# A minibinder against the protein component of bacterial ribonuclease P

The binder covered a surface of the bacterial ribonuclease P protein component where a strand and its adjoining loop lay beside a helix. Aromatic and aliphatic side chains shared this patch with lysines, arginines and acidic residues. The starting design, a minibinder of 69 residues, met it with its first two helices and the loop between them.

Target sequence: MVHGDIKKNKTIGRLKKRADFLRLNRTQTKWITPSFVLQVDKSASENKQNFGVTVTKKTAPKAVSRNRIKRRLRHLASQYLPEFGKDSCDYVFIGREAALELGFQQMAKDLKWALKRLECLADQS

Starting binder sequence: EEASEEDQKRMVKFIREFQKNYSGPIEDNEEDIEFAHRIFKAEYKSNISYKAFKKAFRKGLKEVKKELQ

Predicted starting complex, target first:
């Protein structure tokens, strides 16, 4: 039996189409961190959030490394974007080498900072 | 404490690229400089301390601003 206060468990969808990644790649709304570049499109569908993750072979030539970066950034996004990020935004993380090993607490701080600088922090009152 | 000669040479280029290609304008405040420090270390695999980075970075910002006059 489940009783109790249901904390807002917003979920975030996934960008899957190549056209979505191309759209985000053209955005002027982007910010760099040690672990990723964050690209944002602020005109996404009302009350929805979606994200995608890419990692280039230039960043990580080995497939196992690219998959590890993608996995870690997907976890980061799924856990923190619903809390930190504005609704009606789509996000792409372009992975960087530090995402292989940087701690999640630090990556979350970096994500929140990037969102602040891009004026995409969820309203907190 | 001072940045290595290699890191000093990198600083103006780093600032130009940081302002141009990946991020909005960096302001001369502690949060922005701390963030830039961590990106610089990752980009160049540098061991530069924060104190040395902050000094070199502020000098580089002044140089970049003079070029925009």
């Amino acid at each position: 039996m489940v009783h109790g206060d249901i904390k807002k468990n917003k979920t975030i969808g996934r960008l899957k189409k190549r056209a979505d990644f191309l759209r985000l790649n053209r955005t002027q709304t982007k910010w760099i961190t040690p672990s990723f570049v964050l690209q944002v499109d602020k005109s996404a569908s009302e009350n929805k959030q979606n994200f995608g993750v890419t990692v280039t072979k230039k960043t990580a030539p080995k497939a196992v490394s690219r998959n590890r970066i993608k996995r870690r950034l997907r976890h980061l996004a799924s856990q923190y974007l619903p809390e930190f990020g504005k609704d009606s935004c789509d996000y792409v993380f372009i992975g960087r080498e530090a995402a292989l090993e940087l701690g999640f607490q630090q990556m979350a701080k970096d994500l929140k900072w990037a969102l602040k600088r891009l004026e995409c922090l969820a309203d907190q009152s | 404490e001072e940045a290595s000669e290699e890191d000093q040479k990198r600083m103006v280029k780093f600032i130009r690229e940081f302002q141009k290609n990946y991020s909005g304008p960096i302001e001369d405040n502690e949060e922005d400089i701390e963030f830039a420090h961590r990106i610089f270390k990752a980009e160049y695999k540098s061991n530069i301390s924060y104190k040395a980075f902050k000094k070199a970075f502020r000098k580089g910002l002044k140089e970049v601003k003079k070029e925009l006059q």

At the start, binder F18 and Y22 rested on target I32, binder I39 lay across target I32, T33 and P34, and binder F35 reached from the strand to W113 on the target helix. Binder E31, D32, R38, E43 and K45 formed salt bridges with target K116, R117, D110, R96 and E97, respectively.

Nothing here was measured: the structures were computed, and every effect on binding reflects a prediction model's assessment of the interface. Each variant was made from, and compared with, the best design up to that point, called the template. All changes were to the binder.

## The second helix and the salt bridges

F35Q with R38D lowered predicted affinity. Binder F35 had packed against target T33, D110 and W113, while binder R38 had touched target P34 and Q106 and paired with D110. The variant could not be placed reliably, so its contacts were unknown. An aspartate facing target D110 would plausibly turn attraction into repulsion, but the effects of the two changes could not be separated.

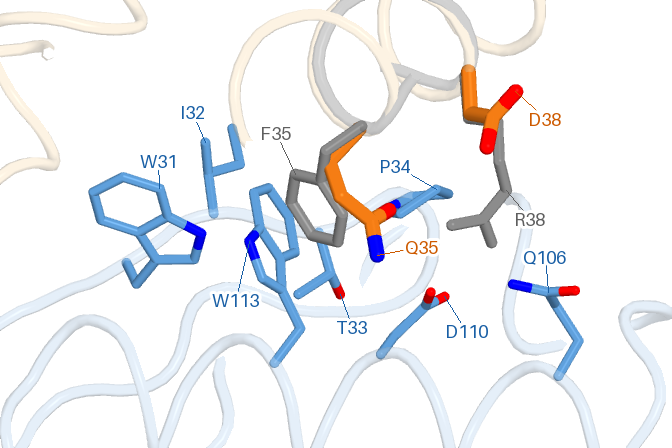
Binder F35Q and R38D near target T33, P34, D110 and W113, with old side chains in gray, new ones in orange and target residues in blue. These views use one predicted model apiece and draw its polar contacts as dashes; the discussion ignores those that don't recur across predictions.

Combining N21D and D32V gave a predicted loss. Binder N21 had only grazed target K30, whereas binder D32 had paired with target R117. No dependable binding arrangement emerged. Valine cannot make that salt bridge, which suggested D32V as the costlier change, though it was not tested alone.

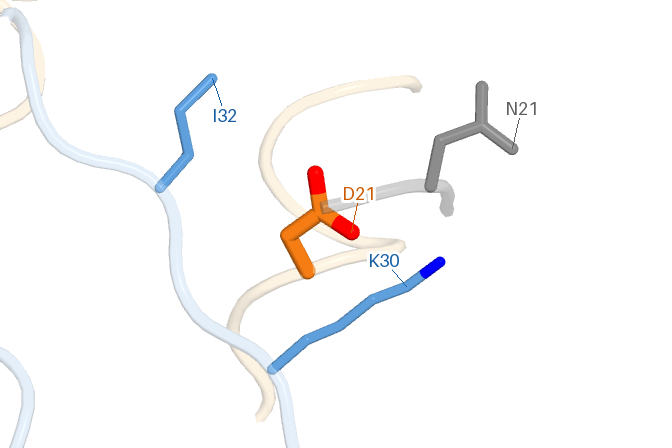
Binder N21D beside target K30 and I32, with the variant laid onto the template's pose.

R38K was predicted to be deleterious. Lysine kept the positive charge facing target D110, yet the model no longer settled on a position for the binder. Charge alone was apparently insufficient. Arginine's flat guanidinium group reaches farther and offers more hydrogen bonds, which may have let it engage target D110 while lying against P34 and Q106.

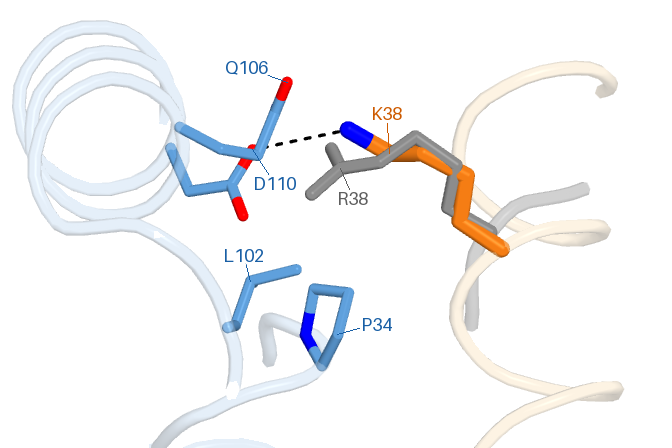
Binder R38K among target P34, L102, Q106 and D110.

With E43A, predicted binding was reduced. Alanine removed the carboxylate that had paired with target R96, and the binder's placement became uncertain. This single change implicated the glutamate directly, most likely through its salt bridge.

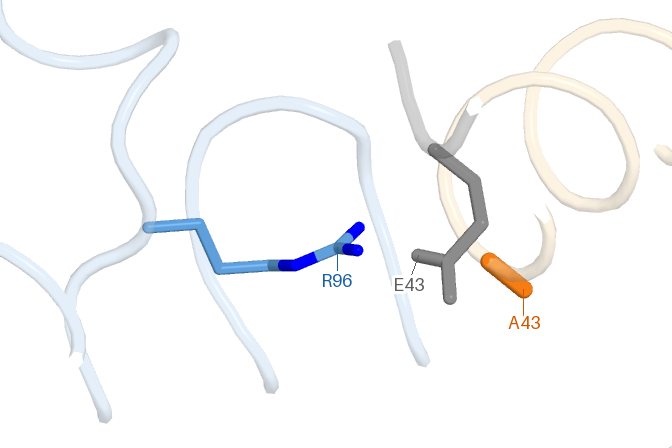
Binder E43A opposite target R96.

S23T and E43R together made the design less likely to bind, by the model. Binder S23, in the loop, had only brushed target K30 and W31, and the variant gave no trustworthy complex to inspect. E43R put a positive charge where glutamate had met target R96, so the result fitted a need for an acid there, although the threonine may also have contributed.

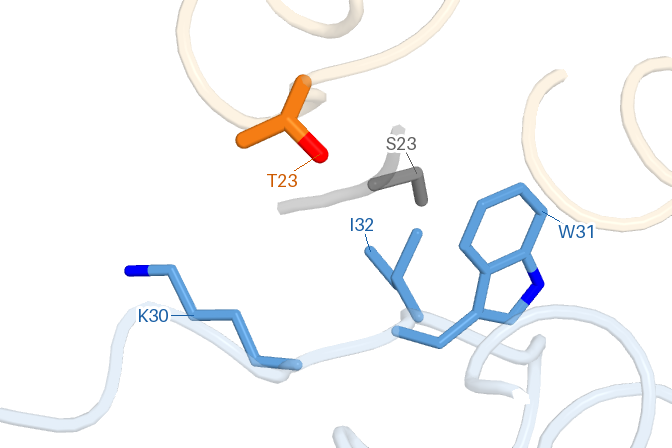
Binder S23T near target K30, W31 and I32, with the variant superimposed on the template's pose.

## Around the target strand and P34

The pairing of E17Y and I39F was predicted to be about neutral, and the template was kept. Binder position 17, in the first helix, made no lasting target contact with either side chain. Binder F39 still touched target I32 but exchanged T33 and P34 for R96, and binder R38 also came away from target P34. The ring seemed to be accommodated by trading contacts, without net benefit.

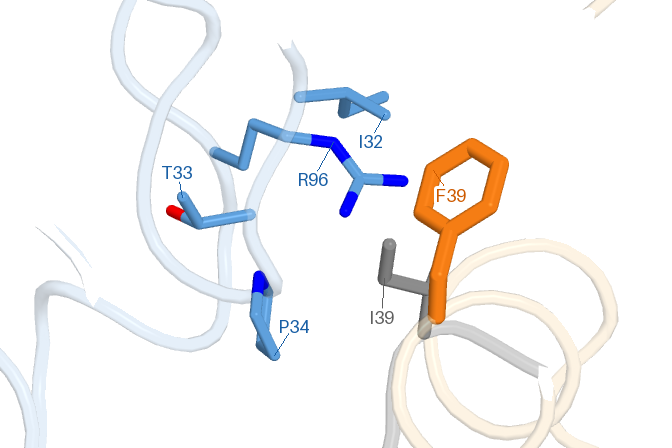
Binder I39F beside target I32, T33, P34 and R96.

Predicted affinity was lower with R38G. Glycine left no side chain to meet target P34, Q106 or D110, and the model could not dock the variant with confidence. Alongside the lysine result, this suggested that both the shape and the charge of arginine mattered.

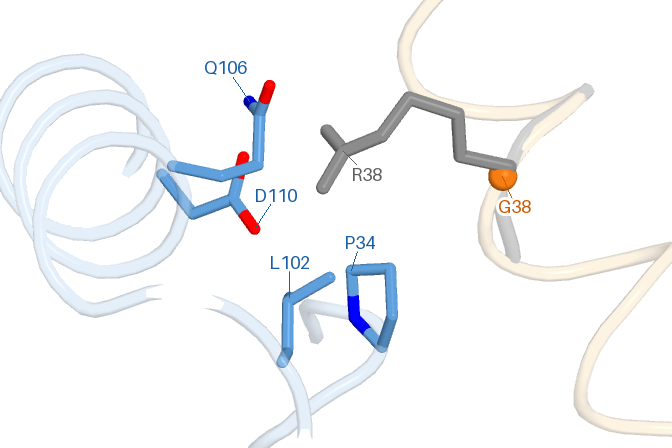
Binder R38G near target P34, Q106 and D110, with the variant overlaid on the template's pose.

Y22K with I39M produced a predicted loss. Binder Y22 had covered target I32 and V37, next to the stretch under binder I39, so both changes altered the cover over one largely nonpolar patch. The new contacts could not be read reliably. Lysine's charge may have suited that patch poorly, and flexible methionine may have fitted less snugly than a branched side chain.

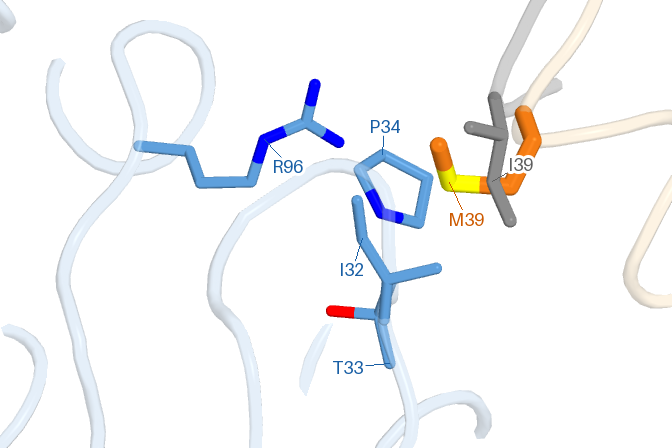
Binder I39M with target I32, T33, P34 and R96.

F18I with I39L produced a large predicted gain and became the template. In the first helix, binder position 18 switched from target I32 to W31, and binder I26 in the loop also came to rest on that tryptophan. Binder L39 touched target I32, T33 and P34, just as isoleucine had. The gain may have come from reseating the binder around the broad ring of target W31, but neither change could be credited alone.

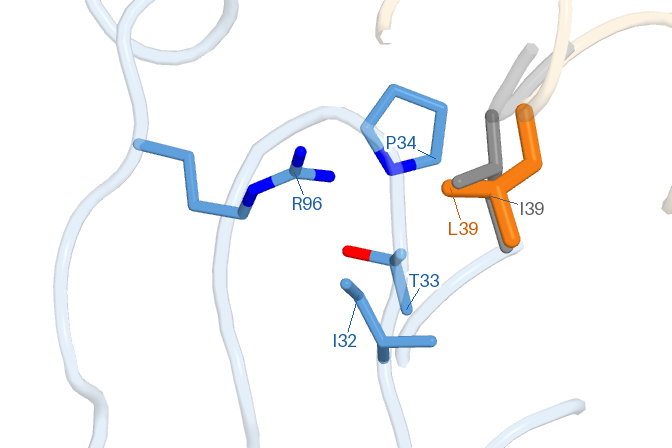
Binder I39L with target I32, T33, P34 and R96.

When S23L was combined with L39M, predicted binding was greatly reduced. In the new template, binder S23 hydrogen-bonded to the backbone of target Q28 and K30, and its own backbone also paired with target K30. The variant had no convincing pose. Leucine lacks serine's hydroxyl, which probably loosened the loop, while methionine may have disturbed the fit over target I32, T33 and P34.

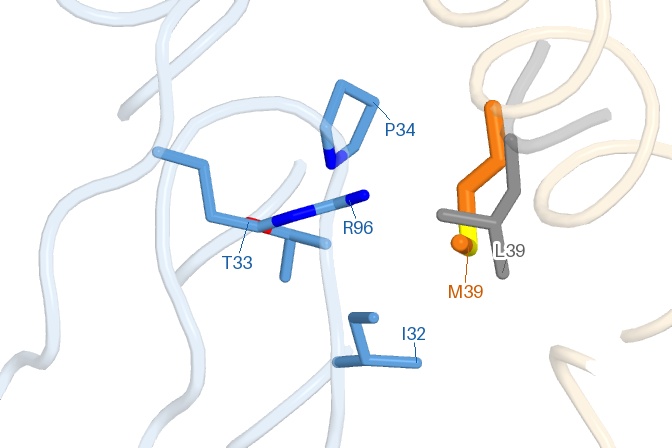
Binder L39M facing target I32, T33, P34 and R96.

## The face of the second helix toward target W113 and P34

F35A was predicted to be beneficial and was carried forward. The phenylalanine had by then touched target W31, T33, P34 and W113, whereas alanine reached only W113. Binder D32 gained a hydrogen bond to target W113, and binder A42 lost contact with target P34. Despite its extensive contacts, the ring may have propped the helix away from a more favorable position.

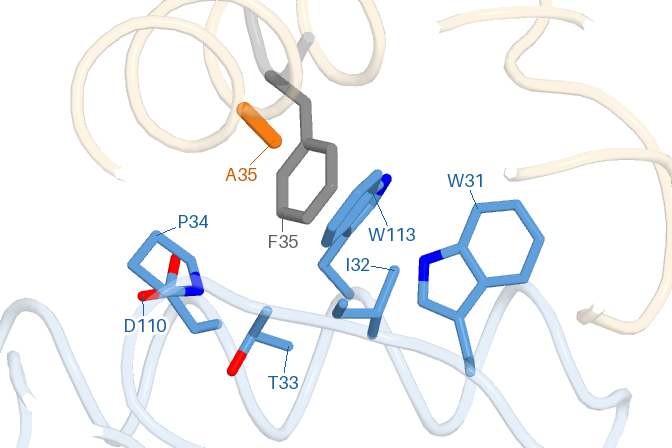
Binder F35A amid target W31, T33, P34, D110 and W113.

Adding A35G and A42V made predicted affinity much higher, and this variant became the template. Binder G35 scarcely reached target W113, while V42 met target P34, with which alanine had made no stable contact. The backbone of binder G24 gained a hydrogen bond to target R117, and binder E31 packed against target K116. Binder R38 also moved near target K109, a potentially repulsive pairing. Glycine usually costs helix stability, but less bulk at 35 and more at 42 may together have seated the helix better.

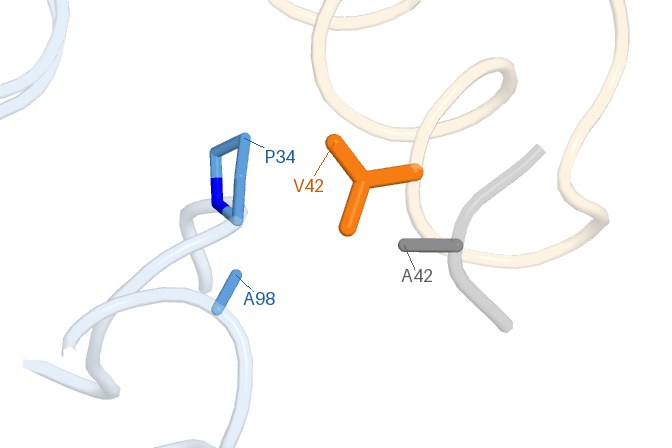
Binder A42V next to target P34 and A98.

Y22L together with G35M was predicted to be strongly deleterious. Binder Y22 had spanned target K30, W31, I32 and V37, but leucine kept only W31. Binder I18 left target W31, and binder S23 lost its side-chain hydrogen bonds to the target backbone. Binder M35 did pack against target P34, D110 and W113, and binder R38 regained target P34. These additions apparently failed to offset a loosened loop, and renewed bulk at 35 may itself have been harmful.

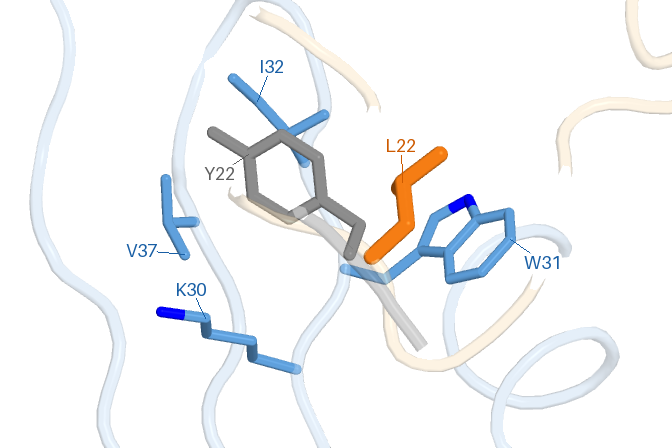
Binder Y22L against target K30, W31, I32 and V37.

On its own, L39M caused a large predicted loss. Methionine touched target I32, T33 and P34 as leucine had, so the local contacts did not explain it. Farther away, binder I18 lost target W31, and binder Y22 lost target K30 and V37. Target I32 instead gained contact with binder N21 and a hydrogen bond from binder Y22 to its backbone. The shape of residue 39 thus appeared to influence how the first helix and loop sat.

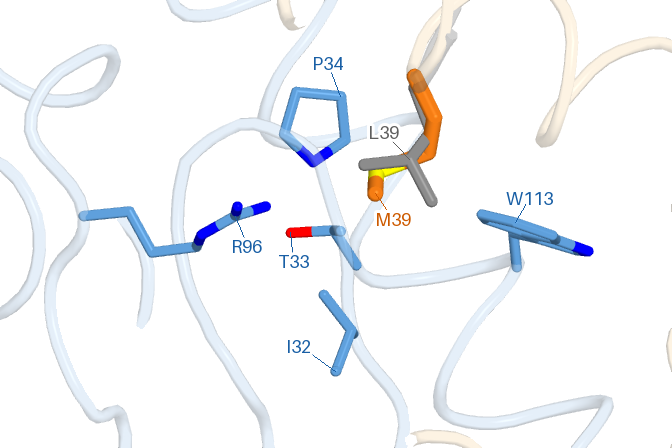
Binder L39M among target I32, T33, P34, R96 and W113.

## The binder loop and its flanking helices

Predicted binding was reduced by S23I with V42Y. Binder I23 kept the backbone pairing with target K30, packed against target T29, W31 and L118, and made a backbone hydrogen bond to target R117, but the serine's hydroxyl bonds were gone. Binder Y42 retained target P34 and reached target A98, hydrogen-bonding to its backbone, while binder R38 lost target Q106. The added contacts seemed to be worth less than those displaced, though either change could have been responsible.

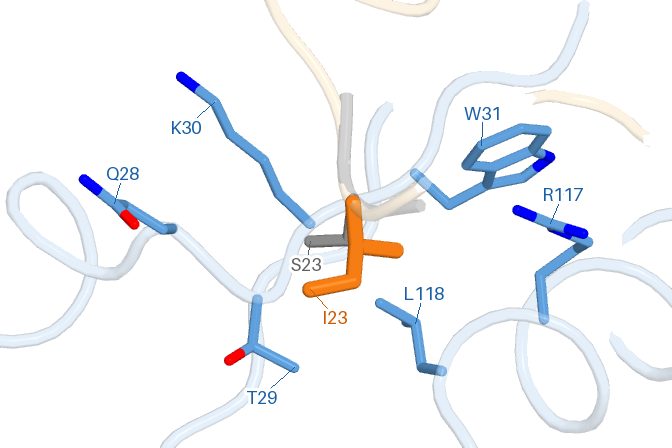
Binder S23I surrounded by target Q28, T29, K30, W31, R117 and L118.

The model rated the variant with S23I and E31V far less likely to bind. Binder E31 had lain against target W113 and K116 and formed a salt bridge with the lysine, and the variant could not be positioned with any certainty. Valine is shorter, uncharged and less suited to a helix. Losing that salt bridge along with the serine's hydroxyl may have weakened attachment to both the target helix and the strand.

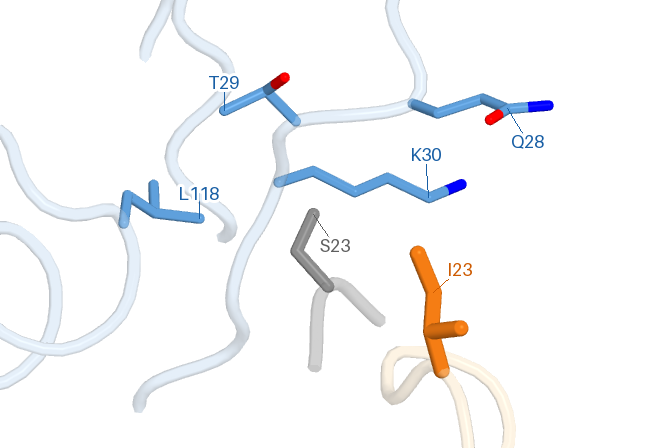
Binder S23I near target Q28, T29, K30 and L118, with the variant placed on the template's pose.

I18F and L39I, which restored the starting residues at both positions, gave much lower predicted affinity. Binder F18 touched target I32 as well as W31, and binder I39 added target W113 to leucine's contacts. However, binder G24 lost its backbone hydrogen bond to target R117, and binder R38 no longer packed against target K109. As with the opposite exchange, the pair seemed to act through the seating of the whole binder, and their separate shares remained unresolved.

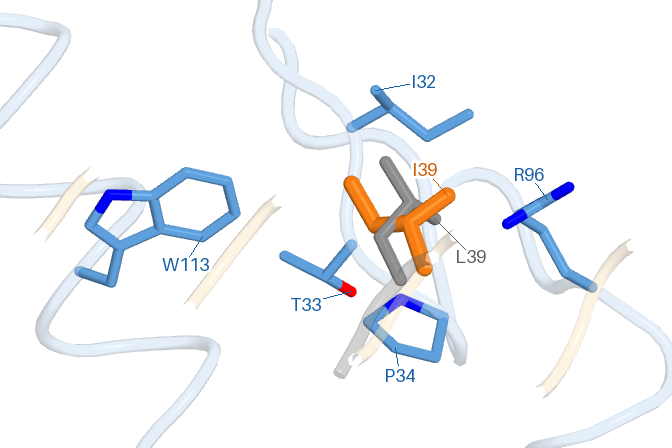
Binder L39I beside target I32, T33, P34, R96 and W113.

## The whole interface

The best design overall was the template produced by A35G and A42V. It differed from the start by F18I, F35G, I39L and A42V, had a confidently modelled interface, and showed much higher predicted affinity than the starting design.

Final binder sequence: EEASEEDQKRMVKFIREIQKNYSGPIEDNEEDIEGAHRLFKVEYKSNISYKAFKKAFRKGLKEVKKELQ

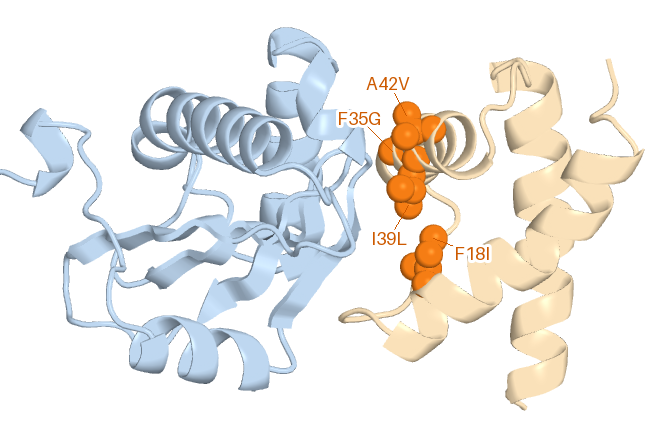
The final complex, with the target in pale blue, the binder in pale orange and the side chains that differ from the start as orange spheres.

## What this target wants from a binder

Along the target strand, the predictions favored nonpolar cover combined with hydrogen bonds to the backbone. That meant tyrosine at binder position 22 across target K30, W31, I32 and V37, isoleucines at 18 and 26 against target W31, and serine at 23 for the backbone of target Q28 and K30. The evidence for 18, 22 and 23 came from paired changes, and that for 26 from contacts alone.

On the binder's second helix, the model preferred leucine at 39 over target I32, T33 and P34, and a small residue at 35 opposite target W113. Glycine at 35 did best, in combination with valine at 42 against target P34. The favored charges were arginine at binder 38 for target D110 and glutamate at binder 43 for target R96, both supported by single changes. Paired changes also supported acids at binder 31 and 32 for target K116 and R117.

The predictions argued against methionine at 39, bulk at 35, restoring the F18 and I39 pair, replacing the loop's tyrosine or serine, and removing or reversing those charges. Even lysine was a poor predicted substitute for arginine at 38. Larger side chains that added contacts brought no predicted benefit when the loop's hydrogen bonds were lost along the way.